Q: The target is a DUF6194 domain-containing protein from Actinomycetes.

Target sequence: MTMAEITGFVADLDGVLTVRPGPDDGSPEISWGDTYFFYAPDGAVPTATQPFATLVTKNHPGDELSRLDRPDTFRLNVGAGRDAFAAATGRAPREAVPDDDTTDPGAVDTLIAHPVYGSLGWLAVVDPGPRTERAVRELLRTAHHLARARHERRAHTAPSGVITDR

Starting antibody Fv, with heavy (HC) and light (LC) chains each numbered sequentially: VH: EVQLVQSGAEVKKPGSSVKVSCKASGGTFKNYAISWVRQAPGQGLEWMGAIAPGDDLTNYAQKFQGRVTITADESTSTAYMELSSLRSEDTAVYYCARGRFFSPLLPYWGQGTLVTVSS VL: NFMLTQPHSVSESPGKTVTISCTRSSGSILLASVQWYQQRPGSAPTTVIYEANKRASGVPDRFSGSIDSSSNSASLTISGLKTEDEADYYCQSTEIGYFDFVFGGGTKLTVL

Here is the predicted structure of the unmutated complex.
Amino acid sequence: MTMAEITGFVADLDGVLTVRPGPDDGSPEISWGDTYFFYAPDGAVPTATQPFATLVTKNHPGDELSRLDRPDTFRLNVGAGRDAFAAATGRAPREAVPDDDTTDPGAVDTLIAHPVYGSLGWLAVVDPGPRTERAVRELLRTAHHLARARHERRAHTAPSGVITDR
Amino acid sequence: EVQLVQSGAEVKKPGSSVKVSCKASGGTFKNYAISWVRQAPGQGLEWMGAIAPGDDLTNYAQKFQGRVTITADESTSTAYMELSSLRSEDTAVYYCARGRFFSPLLPYWGQGTLVTVSS
Amino acid sequence: NFMLTQPHSVSESPGKTVTISCTRSSGSILLASVQWYQQRPGSAPTTVIYEANKRASGVPDRFSGSIDSSSNSASLTISGLKTEDEADYYCQSTEIGYFDFVFGGGTKLTVL
Repeated sequence: MTMAEITGFVADLDGVLTVRPGPDDGSPEISWGDTYFFYAPDGAVPTATQPFATLVTKNHPGDELSRLDRPDTFRLNVGAGRDAFAAATGRAPREAVPDDDTTDPGAVDTLIAHPVYGSLGWLAVVDPGPRTERAVRELLRTAHHLARARHERRAHTAPSGVITDR
Repeated sequence: EVQLVQSGAEVKKPGSSVKVSCKASGGTFKNYAISWVRQAPGQGLEWMGAIAPGDDLTNYAQKFQGRVTITADESTSTAYMELSSLRSEDTAVYYCARGRFFSPLLPYWGQGTLVTVSS
Repeated sequence: NFMLTQPHSVSESPGKTVTISCTRSSGSILLASVQWYQQRPGSAPTTVIYEANKRASGVPDRFSGSIDSSSNSASLTISGLKTEDEADYYCQSTEIGYFDFVFGGGTKLTVL
């Protein structure tokens, strides 16, 4: 799957806002070429939440194990929750990685725990292809569902949880 | 009313570990994240990590990876932070703070727990 | 990752106005939420400003927050300074796609 195909798939999901940092918006140069997917049905970039999925196109400080500085290489990152993480990896997000795990975080078309945020239940795929395409679509739908559920819970309980410390 | 009540001050020897508790009241515990933030004497605030108790998901600051363990007990609405292999530079006040899951906001803070590490 | 830089200290007379800056080293300050905390000696931090410019409940309207995207900075402005405003002030933010919380180094406000 290309980044354009992933973006088109996610953009067709309900209430998705796609954000692409670029030179003219004040974003840092390291983020240019990245894509952030938010559940934001009002169309405004959220300042009080994180994206449910991202496309990153280069190494970031502290997140270099996937070797994204290779030509035409990107990583899809998906916050699909504890259950999807366990189904994909065979372990709970907090469980230690087995000592005999030889998973290469830079291997293409391979579903892995996110190299930094696996303990948050995040999964990743470098250059998704035929082996991971079905899993990628399912994970993106799951992450979108969870993001929408969080947004709806916020709308029903938000006044007391954010602005009332009384 | 939201309230975070932490366990009492502790004095520890180098090489030992400490476990600080944070009991949250008010709101729905599973919908929130509990962060741990420390402050060494005369120093600024330093984020250590967080837990989203409903899904038992954690995130640790890289500086503390391998030494910190954050847990939660939904039945008692209590979060715990354990820091191992203590050194004198771990002497600090340890705060818990509550925000919403996936939110950068920390609107509610505990009273702090002084941990002193001395020989 | 990024840093938040604050002046180490600021001072001003009662009744005057002070502005405390918070400059983000990378990443747009507009794309991430900015919080301000007040900490009096011996006390836990309390939220003063959240989401860049919203006052926490019970905070006087003489406290305000703002963003300057051209300098990639946030500011806490306190007008009509009172001696009770003497405290340490911290800004805090995150980066989109990264879940670590980052605090500024803190600013000691002295009201003379």

A: Every structure and binding outcome here is computed, and none is measured.

Q: What do HC Asn31 to Gln and HC Tyr32 to Gln together do to affinity?

A: They leave predicted affinity about the same, so the starting design remains the incumbent, the best so far. HC Gln31 rests against target Arg153, which Asn only grazes, and HC position 32 makes no steady contact either way. HC Arg100 loses its hydrogen bond to target Thr157, perhaps offsetting the added packing.

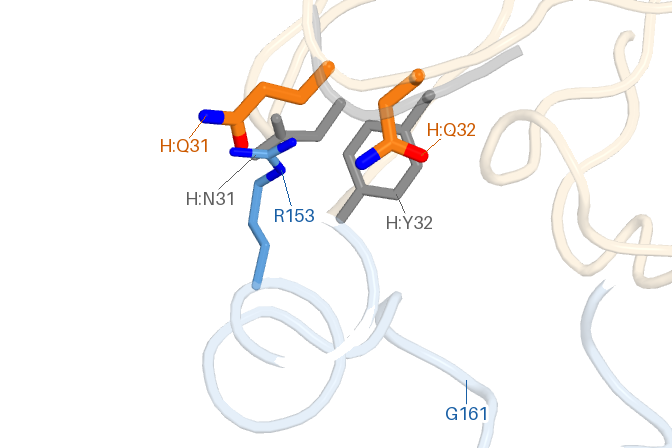
HC Asn31 to Gln and Tyr32 to Gln, with old side chains gray, new ones orange, and target Arg153 and Gly161 blue. Only one of the repeated predictions is pictured each time, with dashes for its possible hydrogen bonds; a bond that most other predictions lack is treated as absent in the text.

Q: True or false: HC Phe101 to Glu weakens binding.

A: True in this candidate, where predicted binding is far weaker. HC Phe101 hydrogen-bonds through its backbone to target Arg154. With Glu, the complex has no reliable modelled arrangement, so contacts cannot explain the loss.

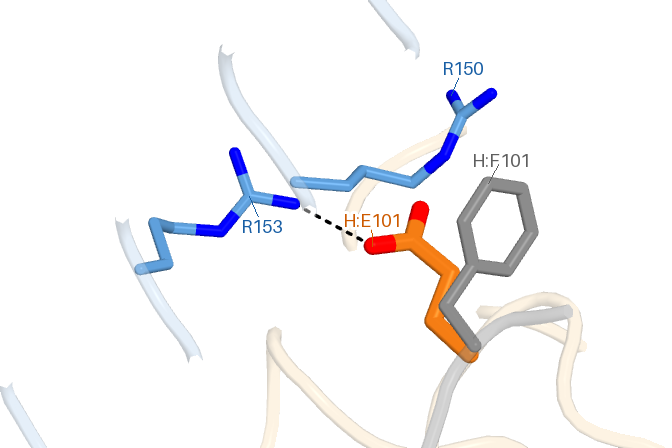
HC Phe101 to Glu, with target Arg150 and Arg153.

Q: Does HC Asp56 to Gln weaken or strengthen binding?

A: It weakens predicted binding greatly. HC Asp56, in CDR-H2, forms a salt bridge with target Arg94. Gln keeps the packing and makes a backbone hydrogen bond there, but lacks the negative charge, which is probably what matters. Hydrogen bonds from HC Ile70 to target Arg94 and HC Arg100 to target Thr157 also disappear.

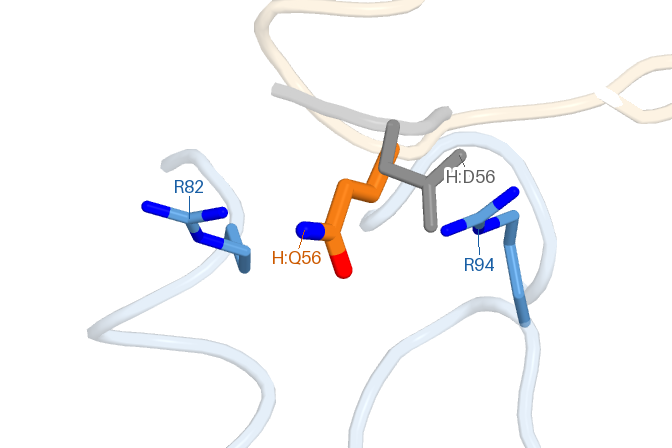
HC Asp56 to Gln, with target Arg82 and Arg94.

Q: What happens when the binder carries HC Asp55 to Ser?

A: Binding is expected to deteriorate sharply. Both residues merely brush target Arg82, though Asp may offer it longer-range charge attraction. New light-chain contacts appear, but the hydrogen bonds from HC Ile70 to target Arg94 and LC Tyr98 to target His60 are lost.

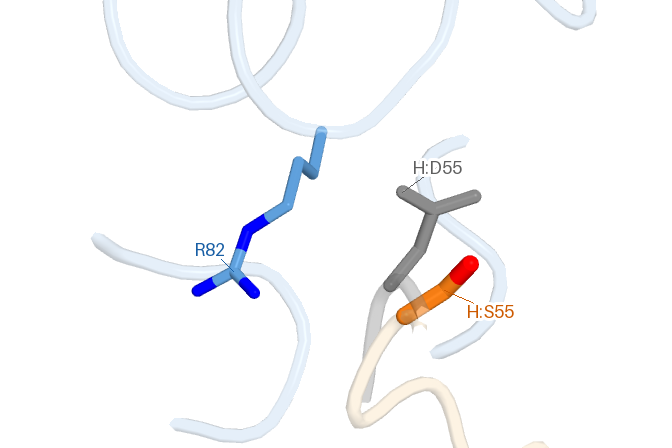
HC Asp55 to Ser, with target Arg82.

Q: Evaluate the effect of LC Tyr98 to Gln on affinity.

A: Predicted affinity decreases. This CDR-L3 tyrosine lies against target His60 and Tyr117 and hydrogen-bonds to the histidine. Gln keeps the target Tyr117 contact and a backbone bond to target Gln50 but loses the histidine, suggesting that the ring and its hydroxyl provide useful reach.

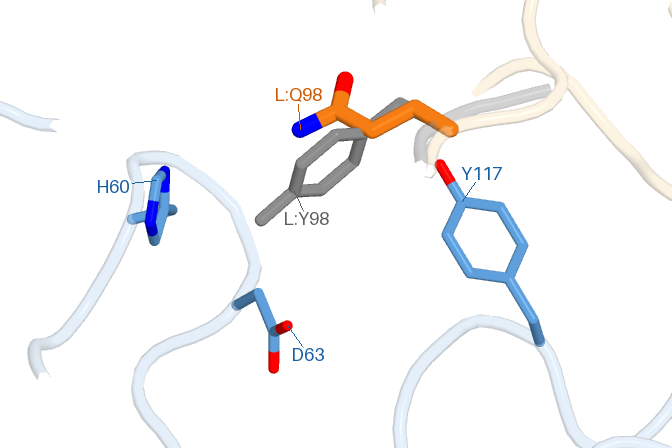
LC Tyr98 to Gln, with target His60, Asp63 and Tyr117.

Q: Does the LC Ser33 to Glu candidate outperform the incumbent?

A: No, it is predicted to underperform. LC Ser33, in CDR-L1, hydrogen-bonds to the backbone of target Thr47. Glu touches target Thr47 and Ala48 without that bond, and HC Pro104 loses contact with the alanine. A small hydroxyl side chain probably fits this loop better than a long, charged one.

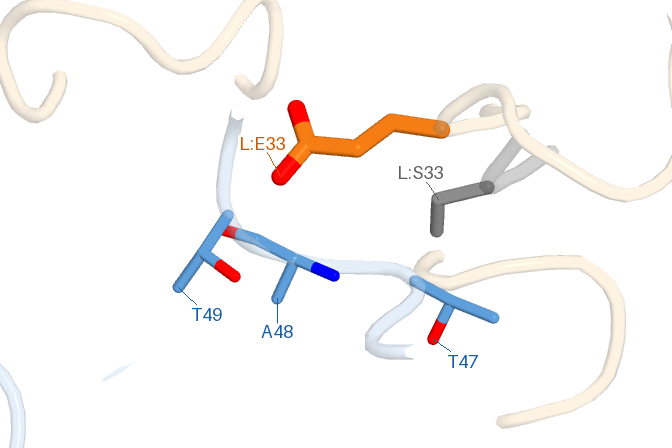
LC Ser33 to Glu, with target Thr47, Ala48 and Thr49.

Q: What does HC Asn59 to Phe do to affinity?

A: It reduces computed affinity. Both side chains sit against target Tyr117 and Leu120, so the ring finds no new partner, while the backbone bond from HC Ile70 to target Arg94 goes. The bulk may nudge CDR-H2, though the contacts leave the cause uncertain.

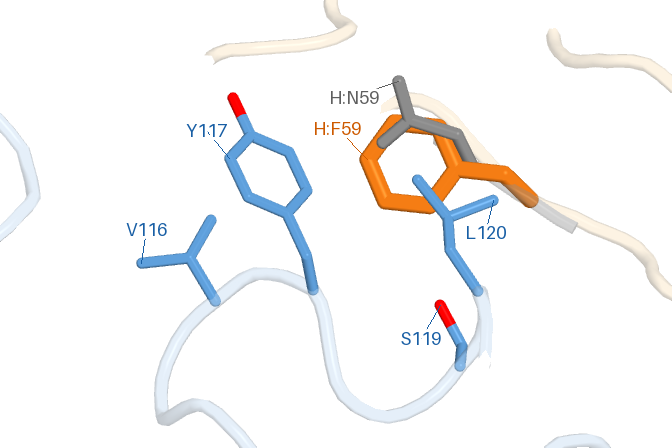
HC Asn59 to Phe, with target Tyr117, Ser119 and Leu120.

Q: True or false: LC Phe99 to Trp makes a weaker binder.

A: True, it is predicted to be far weaker. LC Phe99 nestles among target Gln50, Tyr117, Leu120 and Trp122, with a backbone bond to the tyrosine. The Trp candidate cannot be placed with confidence, possibly because its larger ring overfills this mostly hydrophobic site.

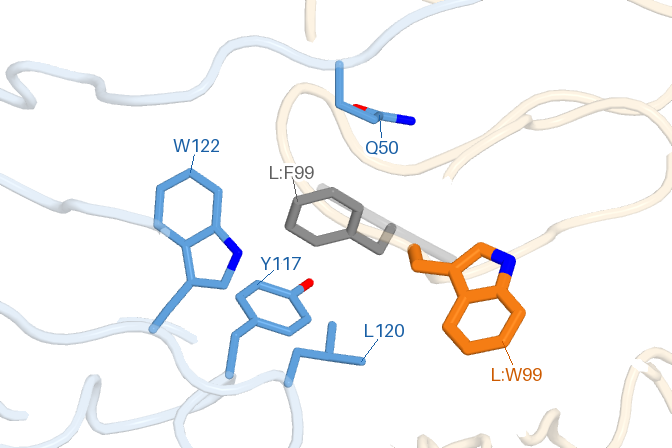
LC Phe99 to Trp, with target Gln50, Tyr117, Leu120 and Trp122.

Q: Do HC Arg100 to Leu and LC Ile96 to Leu together weaken or strengthen binding?

A: They weaken modelled binding severely. HC position 100 trades a hydrogen bond to target Thr157 for packing against target Val162. LC Leu96 keeps Ile's contacts with target Tyr36 and Phe38 but misses target Pro51, and LC Tyr98 loses its bond to target His60. Neither substitution can be blamed alone.

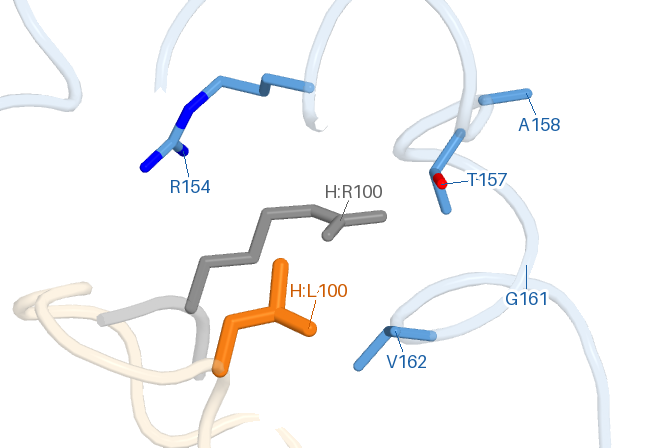
HC Arg100 to Leu, with target Arg154, Thr157 and Val162.

Q: What happens to binding with LC Gly27 to Met?

A: Predicted binding improves, and this candidate becomes the incumbent. In CDR-L1, Gly grazes target Pro28, while Met also reaches lightly to target Ile30. HC Asp55 gains a backbone hydrogen bond to target Arg82. The added nonpolar surface may help, but such faint contacts are only a partial explanation.

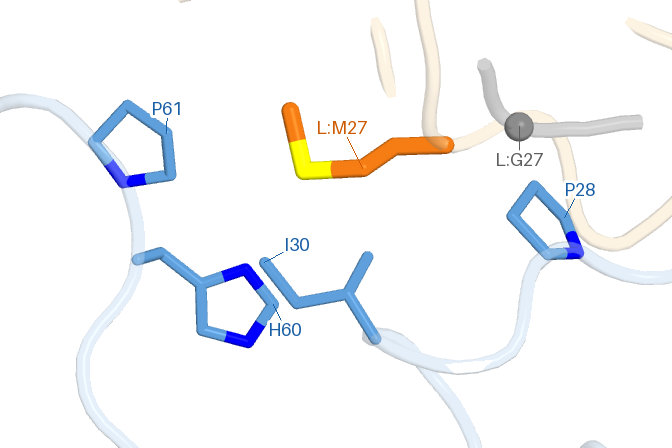
LC Gly27 to Met, with target Pro28, Ile30, His60 and Pro61.

Q: Evaluate HC Phe101 to Glu on this incumbent.

A: Predicted affinity increases, and the substitution is carried forward. Phe's backbone bond to target Arg154 gives way to glancing contacts with target Arg150 and Arg153, whose positive charges plausibly suit Glu. The same substitution fares far worse without LC Met27, so its effect depends on context in a way the contacts do not explain.

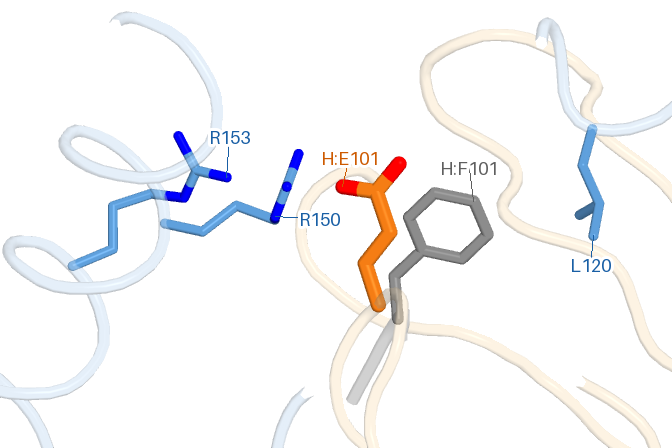
HC Phe101 to Glu, with target Leu120, Arg150 and Arg153.

Q: Does the LC Ile29 to Lys candidate outperform the incumbent?

A: No, its computed binding is weaker. Ile skims target Val19 and Ser27, whereas Lys leans on target Pro28. Hydrogen bonds from HC Ile70 to target Arg94 and HC Ser103 to target Ala48 vanish, suggesting that this CDR-L1 change shifts the wider interface.

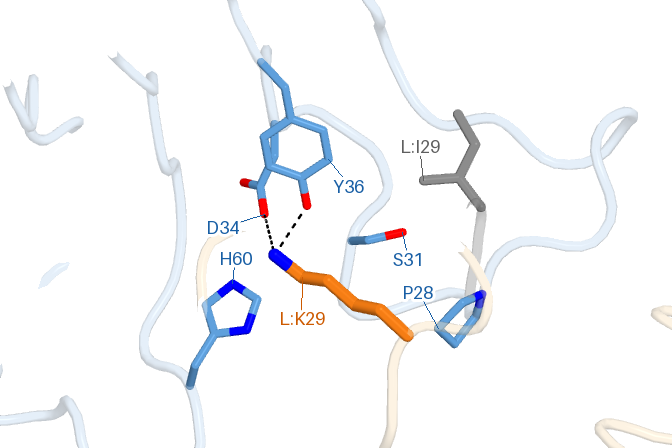
LC Ile29 to Lys, with the old binder overlaid on the new pose near target Pro28, Asp34 and Tyr36.

Q: What does LC Glu95 to Gln do to affinity?

A: It leaves predicted affinity essentially unchanged, and the incumbent stays. Both residues bond to target Gln50 through their backbone, which probably makes the charge dispensable. A new contact between HC Tyr108 and target Val162 brings no evident benefit.

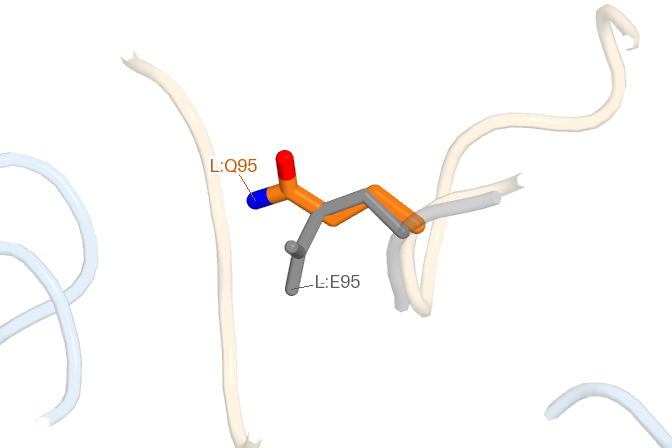
LC Glu95 to Gln, with no target residue near enough to draw.

Q: True or false: LC Ile96 to Arg weakens binding.

A: True, predicted binding falls steeply. LC Ile96 fits against target Tyr36, Phe38 and Pro51, and with Arg no dependable pose emerges. Burying a long, charged side chain in that hydrophobic patch is probably costly.

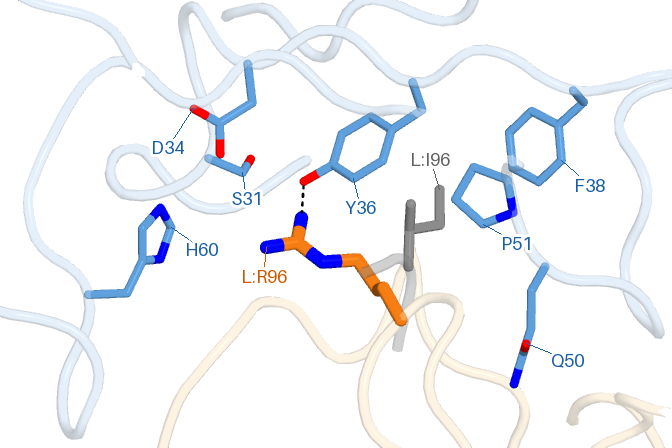
LC Ile96 to Arg, with target Tyr36, Phe38 and Pro51.

Q: Do HC Asp56 to Ile and LC Phe99 to Val together weaken or strengthen binding?

A: They are predicted to weaken it greatly, and the binder's placement becomes uncertain. Ile cannot form Asp's salt bridge to target Arg94, and Val probably cannot fill Phe's place among target Tyr117, Leu120 and Trp122. Their shares of the loss cannot be separated.

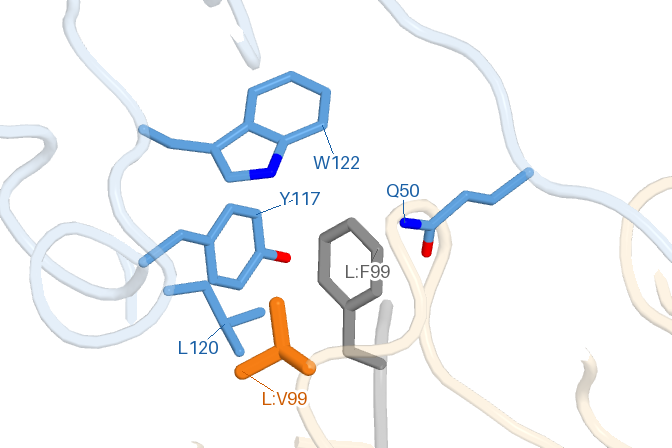
LC Phe99 to Val, with target Gln50, Tyr117, Leu120 and Trp122.

Q: What happens when the binder carries HC Ala52 to Ile and HC Pro107 to Glu?

A: Binding is expected to improve, and both join the incumbent. HC Ile52 just reaches target Leu120, where Ala has no steady contact. HC Glu107 gives up Pro's packing against target Ile163 and finds no lasting partner. Elsewhere, HC Asn31 gains packing and a hydrogen bond with target Arg153. The benefit may be indirect, and neither substitution can be credited alone.

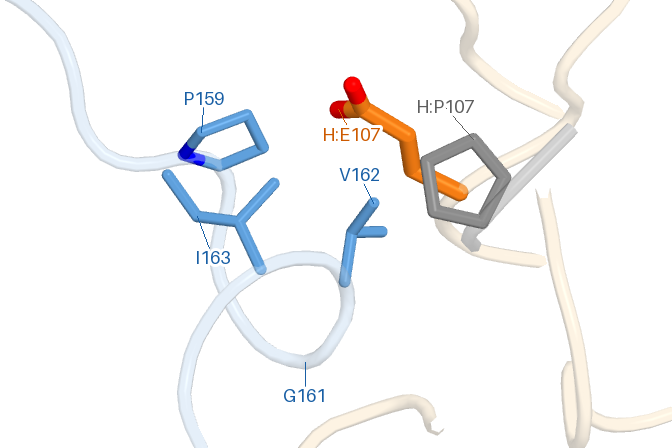
HC Pro107 to Glu, with target Pro159, Val162 and Ile163.

Q: Evaluate the effect of HC Arg100 to Tyr.

A: There is no discernible effect on predicted affinity, so the incumbent keeps Arg. In CDR-H3, Tyr preserves packing against target Arg154, removes the like-charge pairing with it and also meets target Thr157. However, HC Phe102 and HC Ser103 lose hydrogen bonds to target Gln50 and Ala48, so gains and losses may cancel.

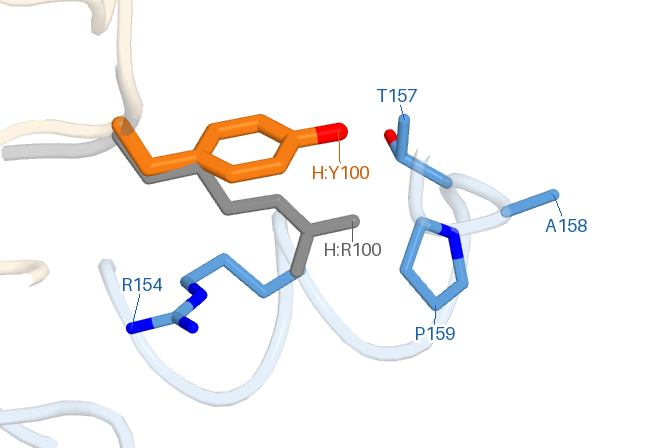
HC Arg100 to Tyr, with target Arg154, Thr157, Ala158 and Pro159.

Q: Which candidate is best overall?

A: The one carrying LC Gly27 to Met, HC Phe101 to Glu, HC Ala52 to Ile and HC Pro107 to Glu. Its predicted binding is far better than the starting design's, and its interface is modelled with confidence. Here HC Glu101 forms a salt bridge with target Arg153, and LC Met27 rests on target Gly26.

Final sequence: VH: EVQLVQSGAEVKKPGSSVKVSCKASGGTFKNYAISWVRQAPGQGLEWMGAIIPGDDLTNYAQKFQGRVTITADESTSTAYMELSSLRSEDTAVYYCARGREFSPLLEYWGQGTLVTVSS VL: NFMLTQPHSVSESPGKTVTISCTRSSMSILLASVQWYQQRPGSAPTTVIYEANKRASGVPDRFSGSIDSSSNSASLTISGLKTEDEADYYCQSTEIGYFDFVFGGGTKLTVL

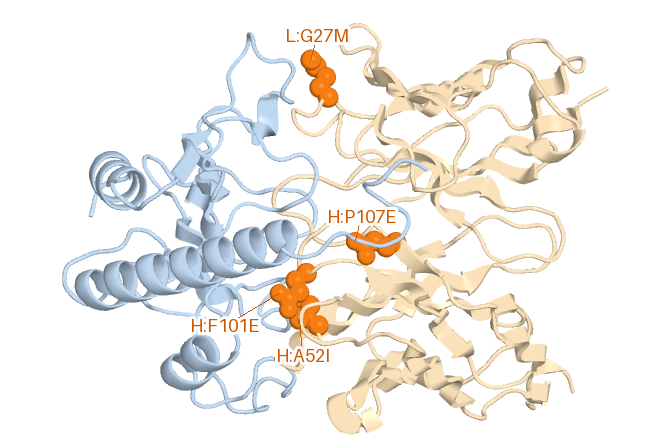
The final complex, with the target pale blue, the binder pale orange and side chains that differ from the start as orange spheres.

Q: What does this target want from a binder?

A: The predictions favor a closely fitted, largely hydrophobic CDR-L3: LC Ile96 against target Tyr36, Phe38 and Pro51, LC Phe99 among target Tyr117, Leu120 and Trp122, and LC Tyr98 bonded to target His60. They also favor acidic residues facing the target's arginines, with HC Asp56 at target Arg94, HC Asp55 near target Arg82 and, once LC Met27 is present, HC Glu101 near target Arg150 and Arg153. The small LC Ser33 suits the backbone of target Thr47.

They disfavor neutral replacements for either CDR-H2 aspartate, extra bulk at HC position 59 or LC position 99, and long, charged side chains like those tried at LC positions 29, 33 and 96. There is more freedom where contact is slight or runs through the backbone, as at HC positions 31 and 32 in the starting design and at LC position 95.